# Mutating a nanobody against a Nocardia RelE/ParE toxin

The target is a type II toxin-antitoxin system RelE/ParE family toxin from Nocardia.

Target sequence: MRDTTAAKLVQFVGRPLDELRDFPAEAKDEAGHHIYLAQLGDTPPGSKAMPDIGRGVREIRIAENDGWFRVLYIAELKGRVWVLHCFQKKSNQIPKTAKDMGIKRYKLAVDEAKEL

Starting nanobody, numbered sequentially: QVQLQESGGGLVQAGGSLRLTCALSERISSTYFLGWFRQPPGKEREFVASLSLRRGITHYTDSVKGRFTISRDNAENTLYLQMNSLKTEDTAVYYCAASELFLPNVEEAYDYWGQGTQVTVSS

Computed backbone of the complex, before any changes:
Amino acid sequence: MRDTTAAKLVQFVGRPLDELRDFPAEAKDEAGHHIYLAQLGDTPPGSKAMPDIGRGVREIRIAENDGWFRVLYIAELKGRVWVLHCFQKKSNQIPKTAKDMGIKRYKLAVDEAKEL
Amino acid sequence: QVQLQESGGGLVQAGGSLRLTCALSERISSTYFLGWFRQPPGKEREFVASLSLRRGITHYTDSVKGRFTISRDNAENTLYLQMNSLKTEDTAVYYCAASELFLPNVEEAYDYWGQGTQVTVSS
Repeated sequence: MRDTTAAKLVQFVGRPLDELRDFPAEAKDEAGHHIYLAQLGDTPPGSKAMPDIGRGVREIRIAENDGWFRVLYIAELKGRVWVLHCFQKKSNQIPKTAKDMGIKRYKLAVDEAKEL
Repeated sequence: QVQLQESGGGLVQAGGSLRLTCALSERISSTYFLGWFRQPPGKEREFVASLSLRRGITHYTDSVKGRFTISRDNAENTLYLQMNSLKTEDTAVYYCAASELFLPNVEEAYDYWGQGTQVTVSS
């Protein structure tokens, strides 16, 4: 049985929980598991650092069924994991709209963290 | 839409045991995550325990680890919470819940909730 000692709290900045709920079932399950690994302080397998979006930002990368799915998150800020944006992509590069959303919500996360 | 119904609550003395049962109205996909939450008197609802059906991973809040065990009976479509060595601070309304998201301790990720069952632990 895996040790399930307390995981970090997770914050969803804006609407990424709704975005995650829109993933197909298998992608949703895999994405949630990777977020859980991040809550344990692990680096999700296959994830990528995204410094252009913000300090400590990473991209969870899921390939499931008929698509490529991504979760932008801050690995550590005030003892928490902050989920910024969940989206599906069609190419190698992060879409500009997804990058812009990540940057916007990164700034919101930093502001919210000041009140912790 | 799955419906959840808790039972097994009641009055018990400190040091005692109770087993909570959560009946699910239908079989659910193995991608579901099942959990127990509790609301102590005058406090916010808090995470207790969760179980991933697909991954077999369990997760417990620190205050119950080693005393509570979450489990399920797939054949009877039932989730359990075995509570041993009960303490007065375990007094709460206990809720079972289900989510399609593997986010064990994130209350807002759970989509389906039972009505709750009262557990009262007397000293």

Every structure and outcome here is a computed prediction, with no lab measurement behind it.

## Phe102Glu

Problem: Phe102, in the binder's CDR3, packs against the target's Gly32, His33 and Tyr36. Is Phe102Glu likely to strengthen binding?

Solution: No, it probably weakens it, so the starting sequence remains the working design. Glutamate hydrogen-bonds to His33 but loses Gly32 and Tyr36. It also brings negative charge near the target's Asp29, a likely source of repulsion.

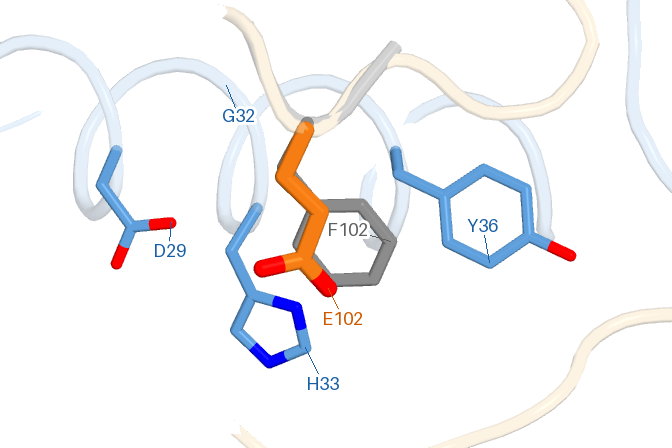
Phe102Glu beside Asp29, Gly32, His33 and Tyr36, with the old side chain gray, the new one orange and target residues blue. Dashes in these pictures mark polar contacts in a single prediction; a bond that most other predictions lack is treated as absent in the text.

## Thr58Leu + Glu100Ser + Pro104Val

Problem: CDR2's Thr58 grazes the target's N-terminus. In CDR3, Glu100 forms a salt bridge with the target's Lys28, and Pro104 rests on its Tyr36. Would these mutations hurt binding?

Solution: No, they should help, and this becomes the working design. Leu58 packs on the target's Met1, while Ser100 gives up the bridge. Val104 keeps Tyr36 and adds a backbone hydrogen bond to the target's Gln39, possibly because valine has the amide hydrogen proline lacks. No mutation can be credited individually.

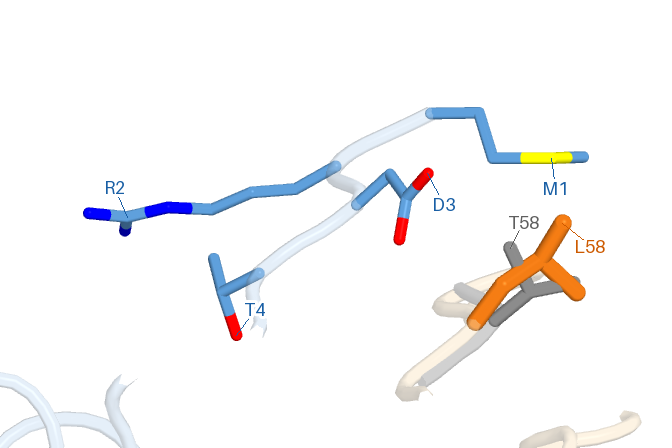
Thr58Leu beside the target's Met1, Arg2, Asp3 and Thr4.

## Asn105Ile

Problem: CDR3's Asn105 hydrogen-bonds to the target's Gln39. Evaluate the effect of Asn105Ile on affinity.

Solution: Predicted affinity decreases, and asparagine stays. Isoleucine packs on the target's Leu9, which apparently does not make up for losing a polar side chain.

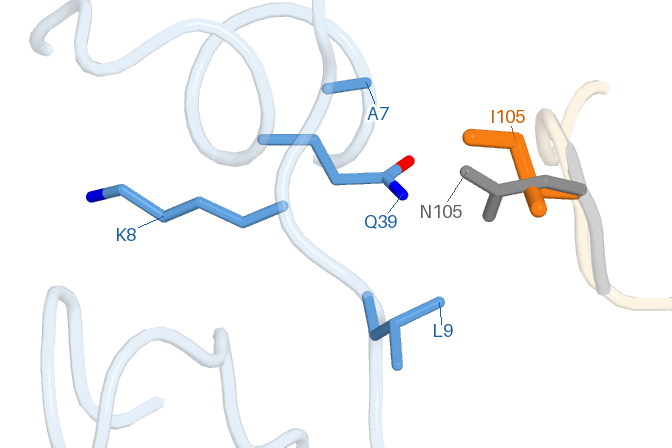
Asn105Ile near the target's Ala7, Leu9 and Gln39.

## Arg55Tyr + Gly56Ile + Leu58Asn

Problem: In CDR2, Arg55 forms salt bridges with the target's Asp29 and Glu30 and hydrogen-bonds to its His33. Gly56 has no steady partner, and Leu58 touches the target's Met1. Explain what these mutations do to binding.

Solution: They greatly impair predicted binding and are dropped. Tyr55 only packs on His33, Ile56 brushes Met1, and Asn58 retains Met1. Losing the positive charge beside two acids is the likeliest cause.

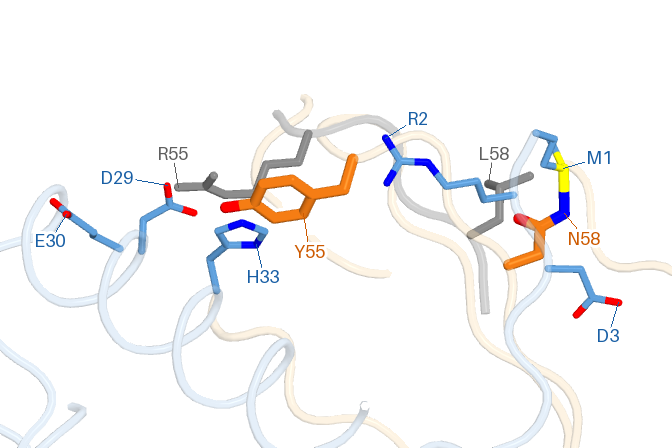
Arg55Tyr and Leu58Asn with the target's Met1, Asp29, Glu30 and His33.

## Thr31Ile + Tyr32Ile + Leu58Thr

Problem: In CDR1, Thr31 rests on the target's Asp29, while Tyr32 has no steady contact. CDR2's Leu58 touches the target's Met1. Is this combination likely to strengthen binding?

Solution: Yes, the predicted gain is large, making this the working design. Ile32 takes over Asp29 from position 31, and Thr58 grazes the target's Tyr36. The binder's His59 now hydrogen-bonds to Tyr36, and its Leu103 reaches the target's Leu20, although its Arg54 loses a salt bridge to Asp29. The loops may simply seat better together.

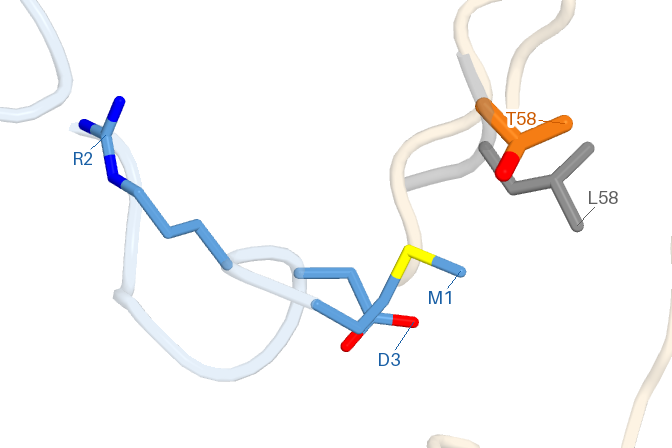
Leu58Thr beside the target's Met1, Arg2 and Asp3.

## Arg55Asn + Ile57His + His59Val

Problem: In CDR2, Arg55 pairs with the target's Asp29 and Glu30. Ile57 and His59 pack on the target's Tyr36, with His59 also hydrogen-bonding to it. Would these mutations hurt binding?

Solution: Yes, they are predicted to hurt badly and are discarded. The binder cannot be placed reliably, so new contacts are unknown. Removing the charge pairing and the Tyr36 hydrogen bond together may cost CDR2 its hold.

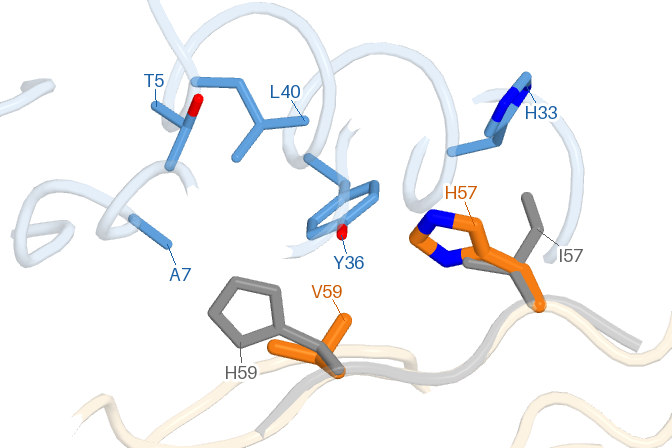
Ile57His and His59Val, overlaid on the earlier pose, near the target's Ala7, His33 and Tyr36.

## Ile32Tyr + Ser100Glu + Val104Pro

Problem: The binder's Ile32 touches the target's Asp29, Ser100 grazes its Lys28, and Val104 rests on its Tyr36. Evaluate the effect on affinity of restoring these three starting residues.

Solution: Predicted affinity falls sharply, so the working design stands. Each residue keeps the same partner, and Glu100 does not recover its salt bridge. Elsewhere, the binder's Ile57 loses Tyr36 and its Leu103 loses the target's Leu20, suggesting a looser overall fit.

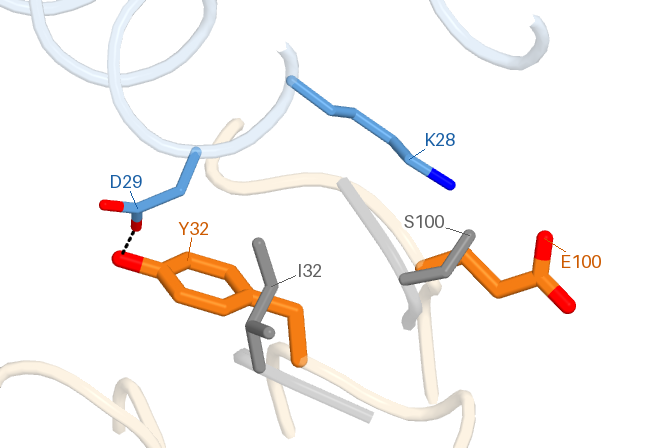
Ile32Tyr and Ser100Glu beside the target's Lys28 and Asp29.

## Arg55Leu + Ser100Gln + Leu101Gln

Problem: The binder's Arg55 bridges to the target's Asp29 and Glu30. Ser100 brushes the target's Lys28, and Leu101 packs on its Leu20, Arg21 and Lys28. Explain what these mutations do to binding.

Solution: They severely impair modelled binding, leave no trustworthy pose, and are dropped. Leucine cannot pair with acids, and glutamine is a polar substitute for hydrophobic packing at 101. Either could contribute.

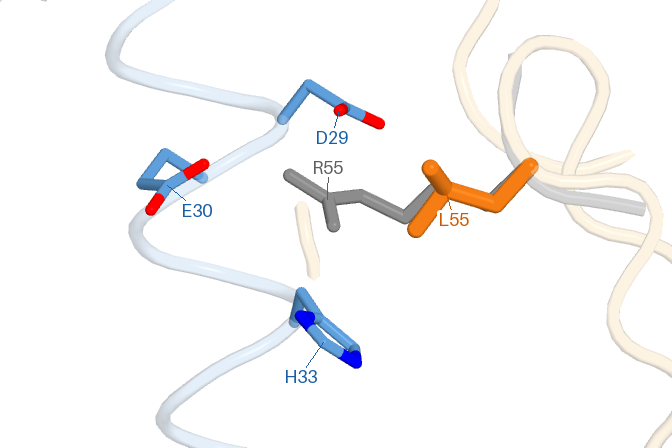
Arg55Leu, overlaid on the earlier pose, beside the target's Asp29, Glu30 and His33.

## Leu103Lys

Problem: CDR3's Leu103 sits against the target's Phe12, Leu20 and Ile35. Is Leu103Lys likely to strengthen binding?

Solution: No, it probably weakens it greatly, and leucine stays. This mutation alone leaves the binder's placement uncertain, presumably because burying a charge among hydrophobic side chains is costly.

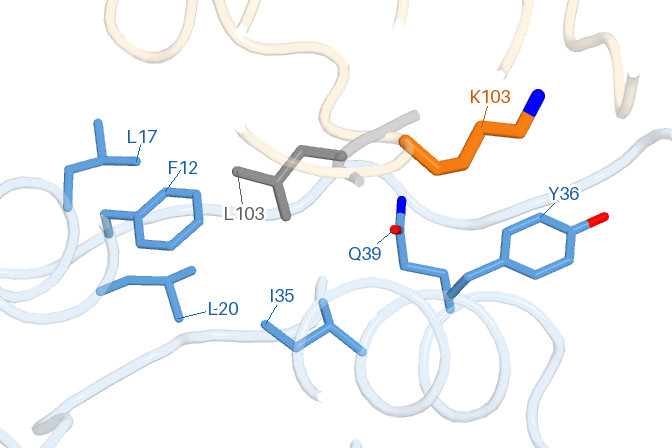
Leu103Lys with the target's Phe12, Leu20 and Ile35.

## Ser100Glu + Phe102Trp + Leu103Ile

Problem: In CDR3, Ser100 grazes the target's Lys28, Phe102 covers its Gly32, His33 and Tyr36, and Leu103 meets its Phe12, Leu20 and Ile35. Would these mutations hurt binding?

Solution: Yes, the predicted loss is large, and none is kept. Trp102 and Ile103 retain those partners, while Glu100 has no steady one. The contacts do not explain the drop, though side-chain shape or the unpaired charge might.

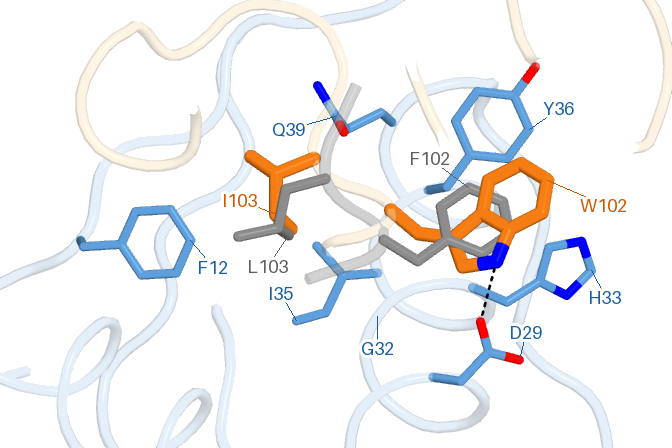
Phe102Trp and Leu103Ile against the target's Phe12, Gly32, His33, Ile35 and Tyr36.

## Ile31Ser + Phe102Val + Leu103Phe

Problem: The binder's Ile31 has no steady contact, Phe102 lies on the target's helix at Gly32, and Leu103 occupies the target's Phe12, Leu20 and Ile35 patch. Evaluate the effect of these mutations on affinity.

Solution: Predicted affinity drops steeply, so they are discarded. The pose shifts: Ser31 brushes the target's Asp29, Val102 meets its Gly32 and Ile35, and Phe103 leaves the patch for its Tyr36. Hydrophobicity without the matching shape seems insufficient.

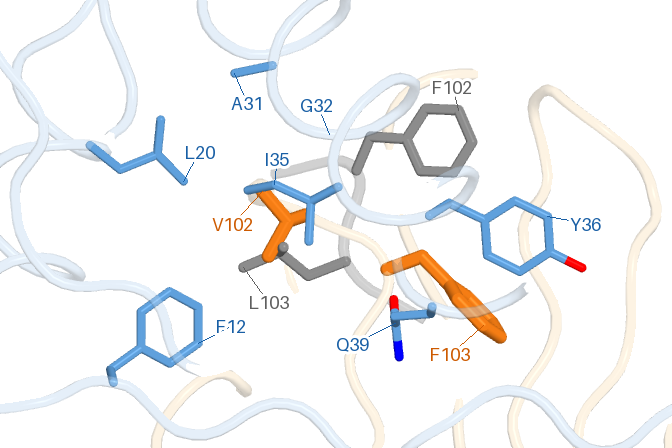
Phe102Val and Leu103Phe among the target's Phe12, Leu20, Gly32, Ile35 and Tyr36.

## Arg54Ala + Arg55Lys + Ile57Gln

Problem: In CDR2, Arg54 packs on the target's Asp29, Arg55 bonds to its Asp29, Glu30 and His33, and Ile57 touches its Tyr36. Explain what these mutations do to binding.

Solution: They strongly impair predicted binding and are dropped. No dependable pose emerges. Lysine preserves the charge at 55, but that apparently cannot hold the loop when its neighbours change too.

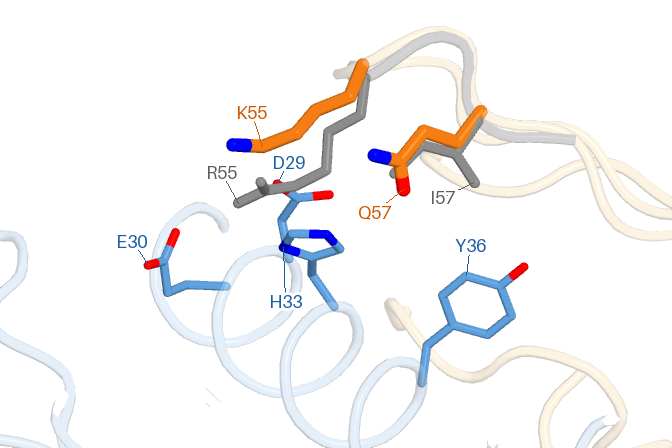
Arg55Lys and Ile57Gln, overlaid on the earlier pose, near the target's Asp29, Glu30, His33 and Tyr36.

## Arg55Lys + Phe102Val + Asn105Asp

Problem: The binder's Arg55 and Phe102 both touch the target's His33, with Arg55 also bridging to its Asp29 and Glu30. Asn105 now only grazes the target's Leu9. Is this combination likely to strengthen binding?

Solution: No, it probably weakens it a great deal, and the working design stands. Lys55 bridges to the target's Glu26 and Glu30, Val102 moves to its Lys28 and Asp29, and Asp105 brushes its Ala7 and Gln39. Nothing at 55 or 102 holds His33 now, which may outweigh the new salt bridges.

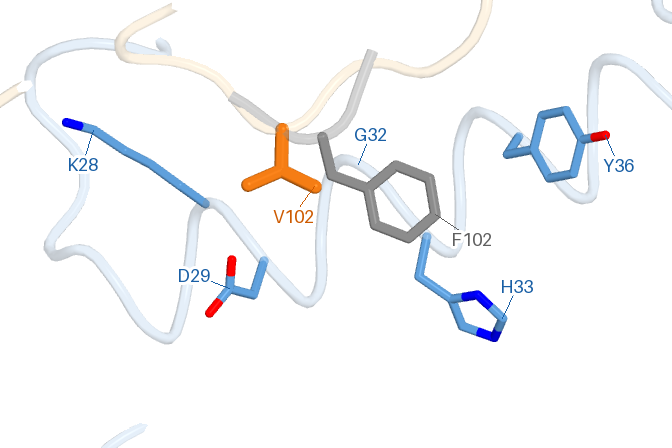
Phe102Val with the target's Lys28, Asp29, Gly32, His33 and Tyr36.

## Glu107Pro

Problem: CDR3's Glu107 makes no steady contact with the target. Would Glu107Pro hurt binding?

Solution: No, it should help, and it joins the working design. Proline has no steady contact either, but the binder's Val104 regains its backbone hydrogen bond to the target's Gln39, which had lapsed. Proline's rigidity may hold the loop in a suitable shape.

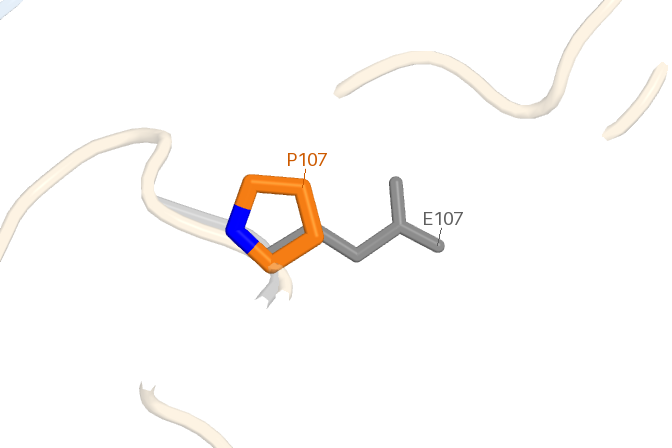
Glu107Pro, with no target residue close enough to draw.

## Arg55Asn + Ile57Val + Phe102Asn

Problem: The binder's Arg55 bonds to the target's Asp29 and His33, Ile57 touches its Tyr36, and Phe102 covers its Gly32, His33 and Tyr36. Evaluate the effect of these mutations on affinity.

Solution: Predicted affinity decreases greatly, and none is kept. The binder shifts, with Asn55 barely reaching Asp29, Val57 losing steady contact, and Asn102 hydrogen-bonding to Asp29's backbone. These smaller side chains probably cannot grip the helix.

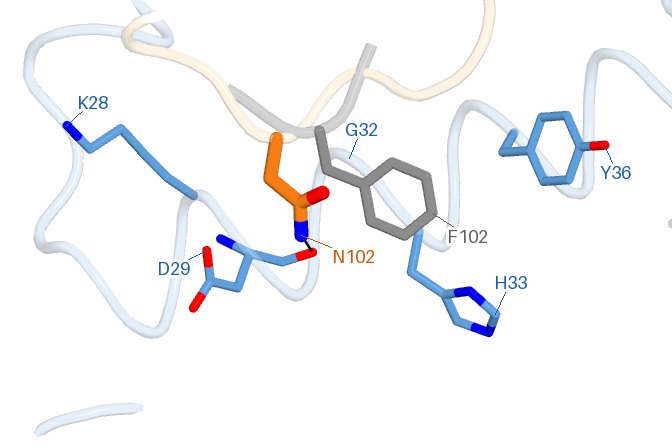
Phe102Asn near the target's Asp29, Gly32, His33 and Tyr36.

## Glu108Trp

Problem: CDR3's Glu108 packs on the target's Leu17 and makes a backbone hydrogen bond to its Arg21. Explain what Glu108Trp does to binding.

Solution: It greatly impairs predicted binding, so glutamate stays. Tryptophan packs on the target's Phe12 and Leu17, but the Arg21 bond disappears. The binder's Leu103, Val104 and Val106 also lose contacts, suggesting that the bulky ring displaces the loop.

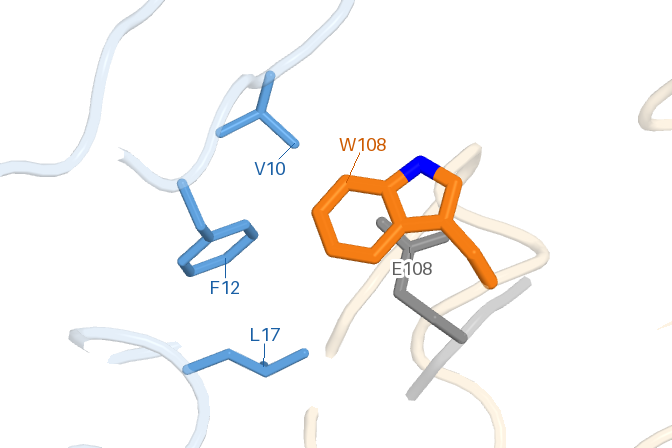
Glu108Trp beside the target's Val10, Phe12 and Leu17.

## The final design

The best design carries Thr31Ile + Tyr32Ile + Glu100Ser + Pro104Val + Glu107Pro. It is predicted to bind far better than the start, with a confidently modelled interface.

Final sequence: QVQLQESGGGLVQAGGSLRLTCALSERISSIIFLGWFRQPPGKEREFVASLSLRRGITHYTDSVKGRFTISRDNAENTLYLQMNSLKTEDTAVYYCAASSLFLVNVPEAYDYWGQGTQVTVSS

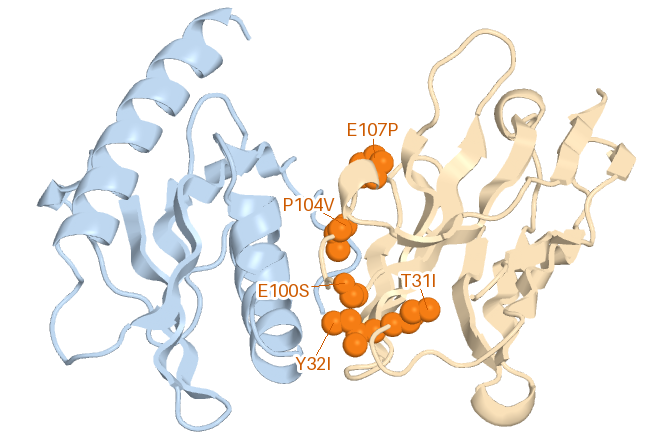
The final complex, with the target pale blue, the binder pale orange and side chains that differ from the start as orange spheres.

## What this target wants from a binder

The predictions favor a hydrophobic CDR3 of particular shape: Leu101 against the target's Leu20, Phe102 over its Gly32, His33 and Tyr36, and Leu103 against its Phe12, Leu20 and Ile35. Glutamate at 102 and lysine at 103 each do harm alone, and other hydrophobic residues there also fare poorly, though only in combinations.

In CDR2, they favor Arg55 facing the target's Asp29 and His33, with Ile57 and His59 on its Tyr36. Every design replacing Arg55 does far worse, although each carries other mutations. Ile32, Ser100 and Val104 are favored as a group.

Around this core, the predictions favor polar Asn105, rigid Pro107 and Glu108, which keep or accompany hydrogen bonds to the target's Gln39 and Arg21. They argue against negative charge at 102 near the target's Asp29, charge in its hydrophobic patch, and a bulky ring at 108.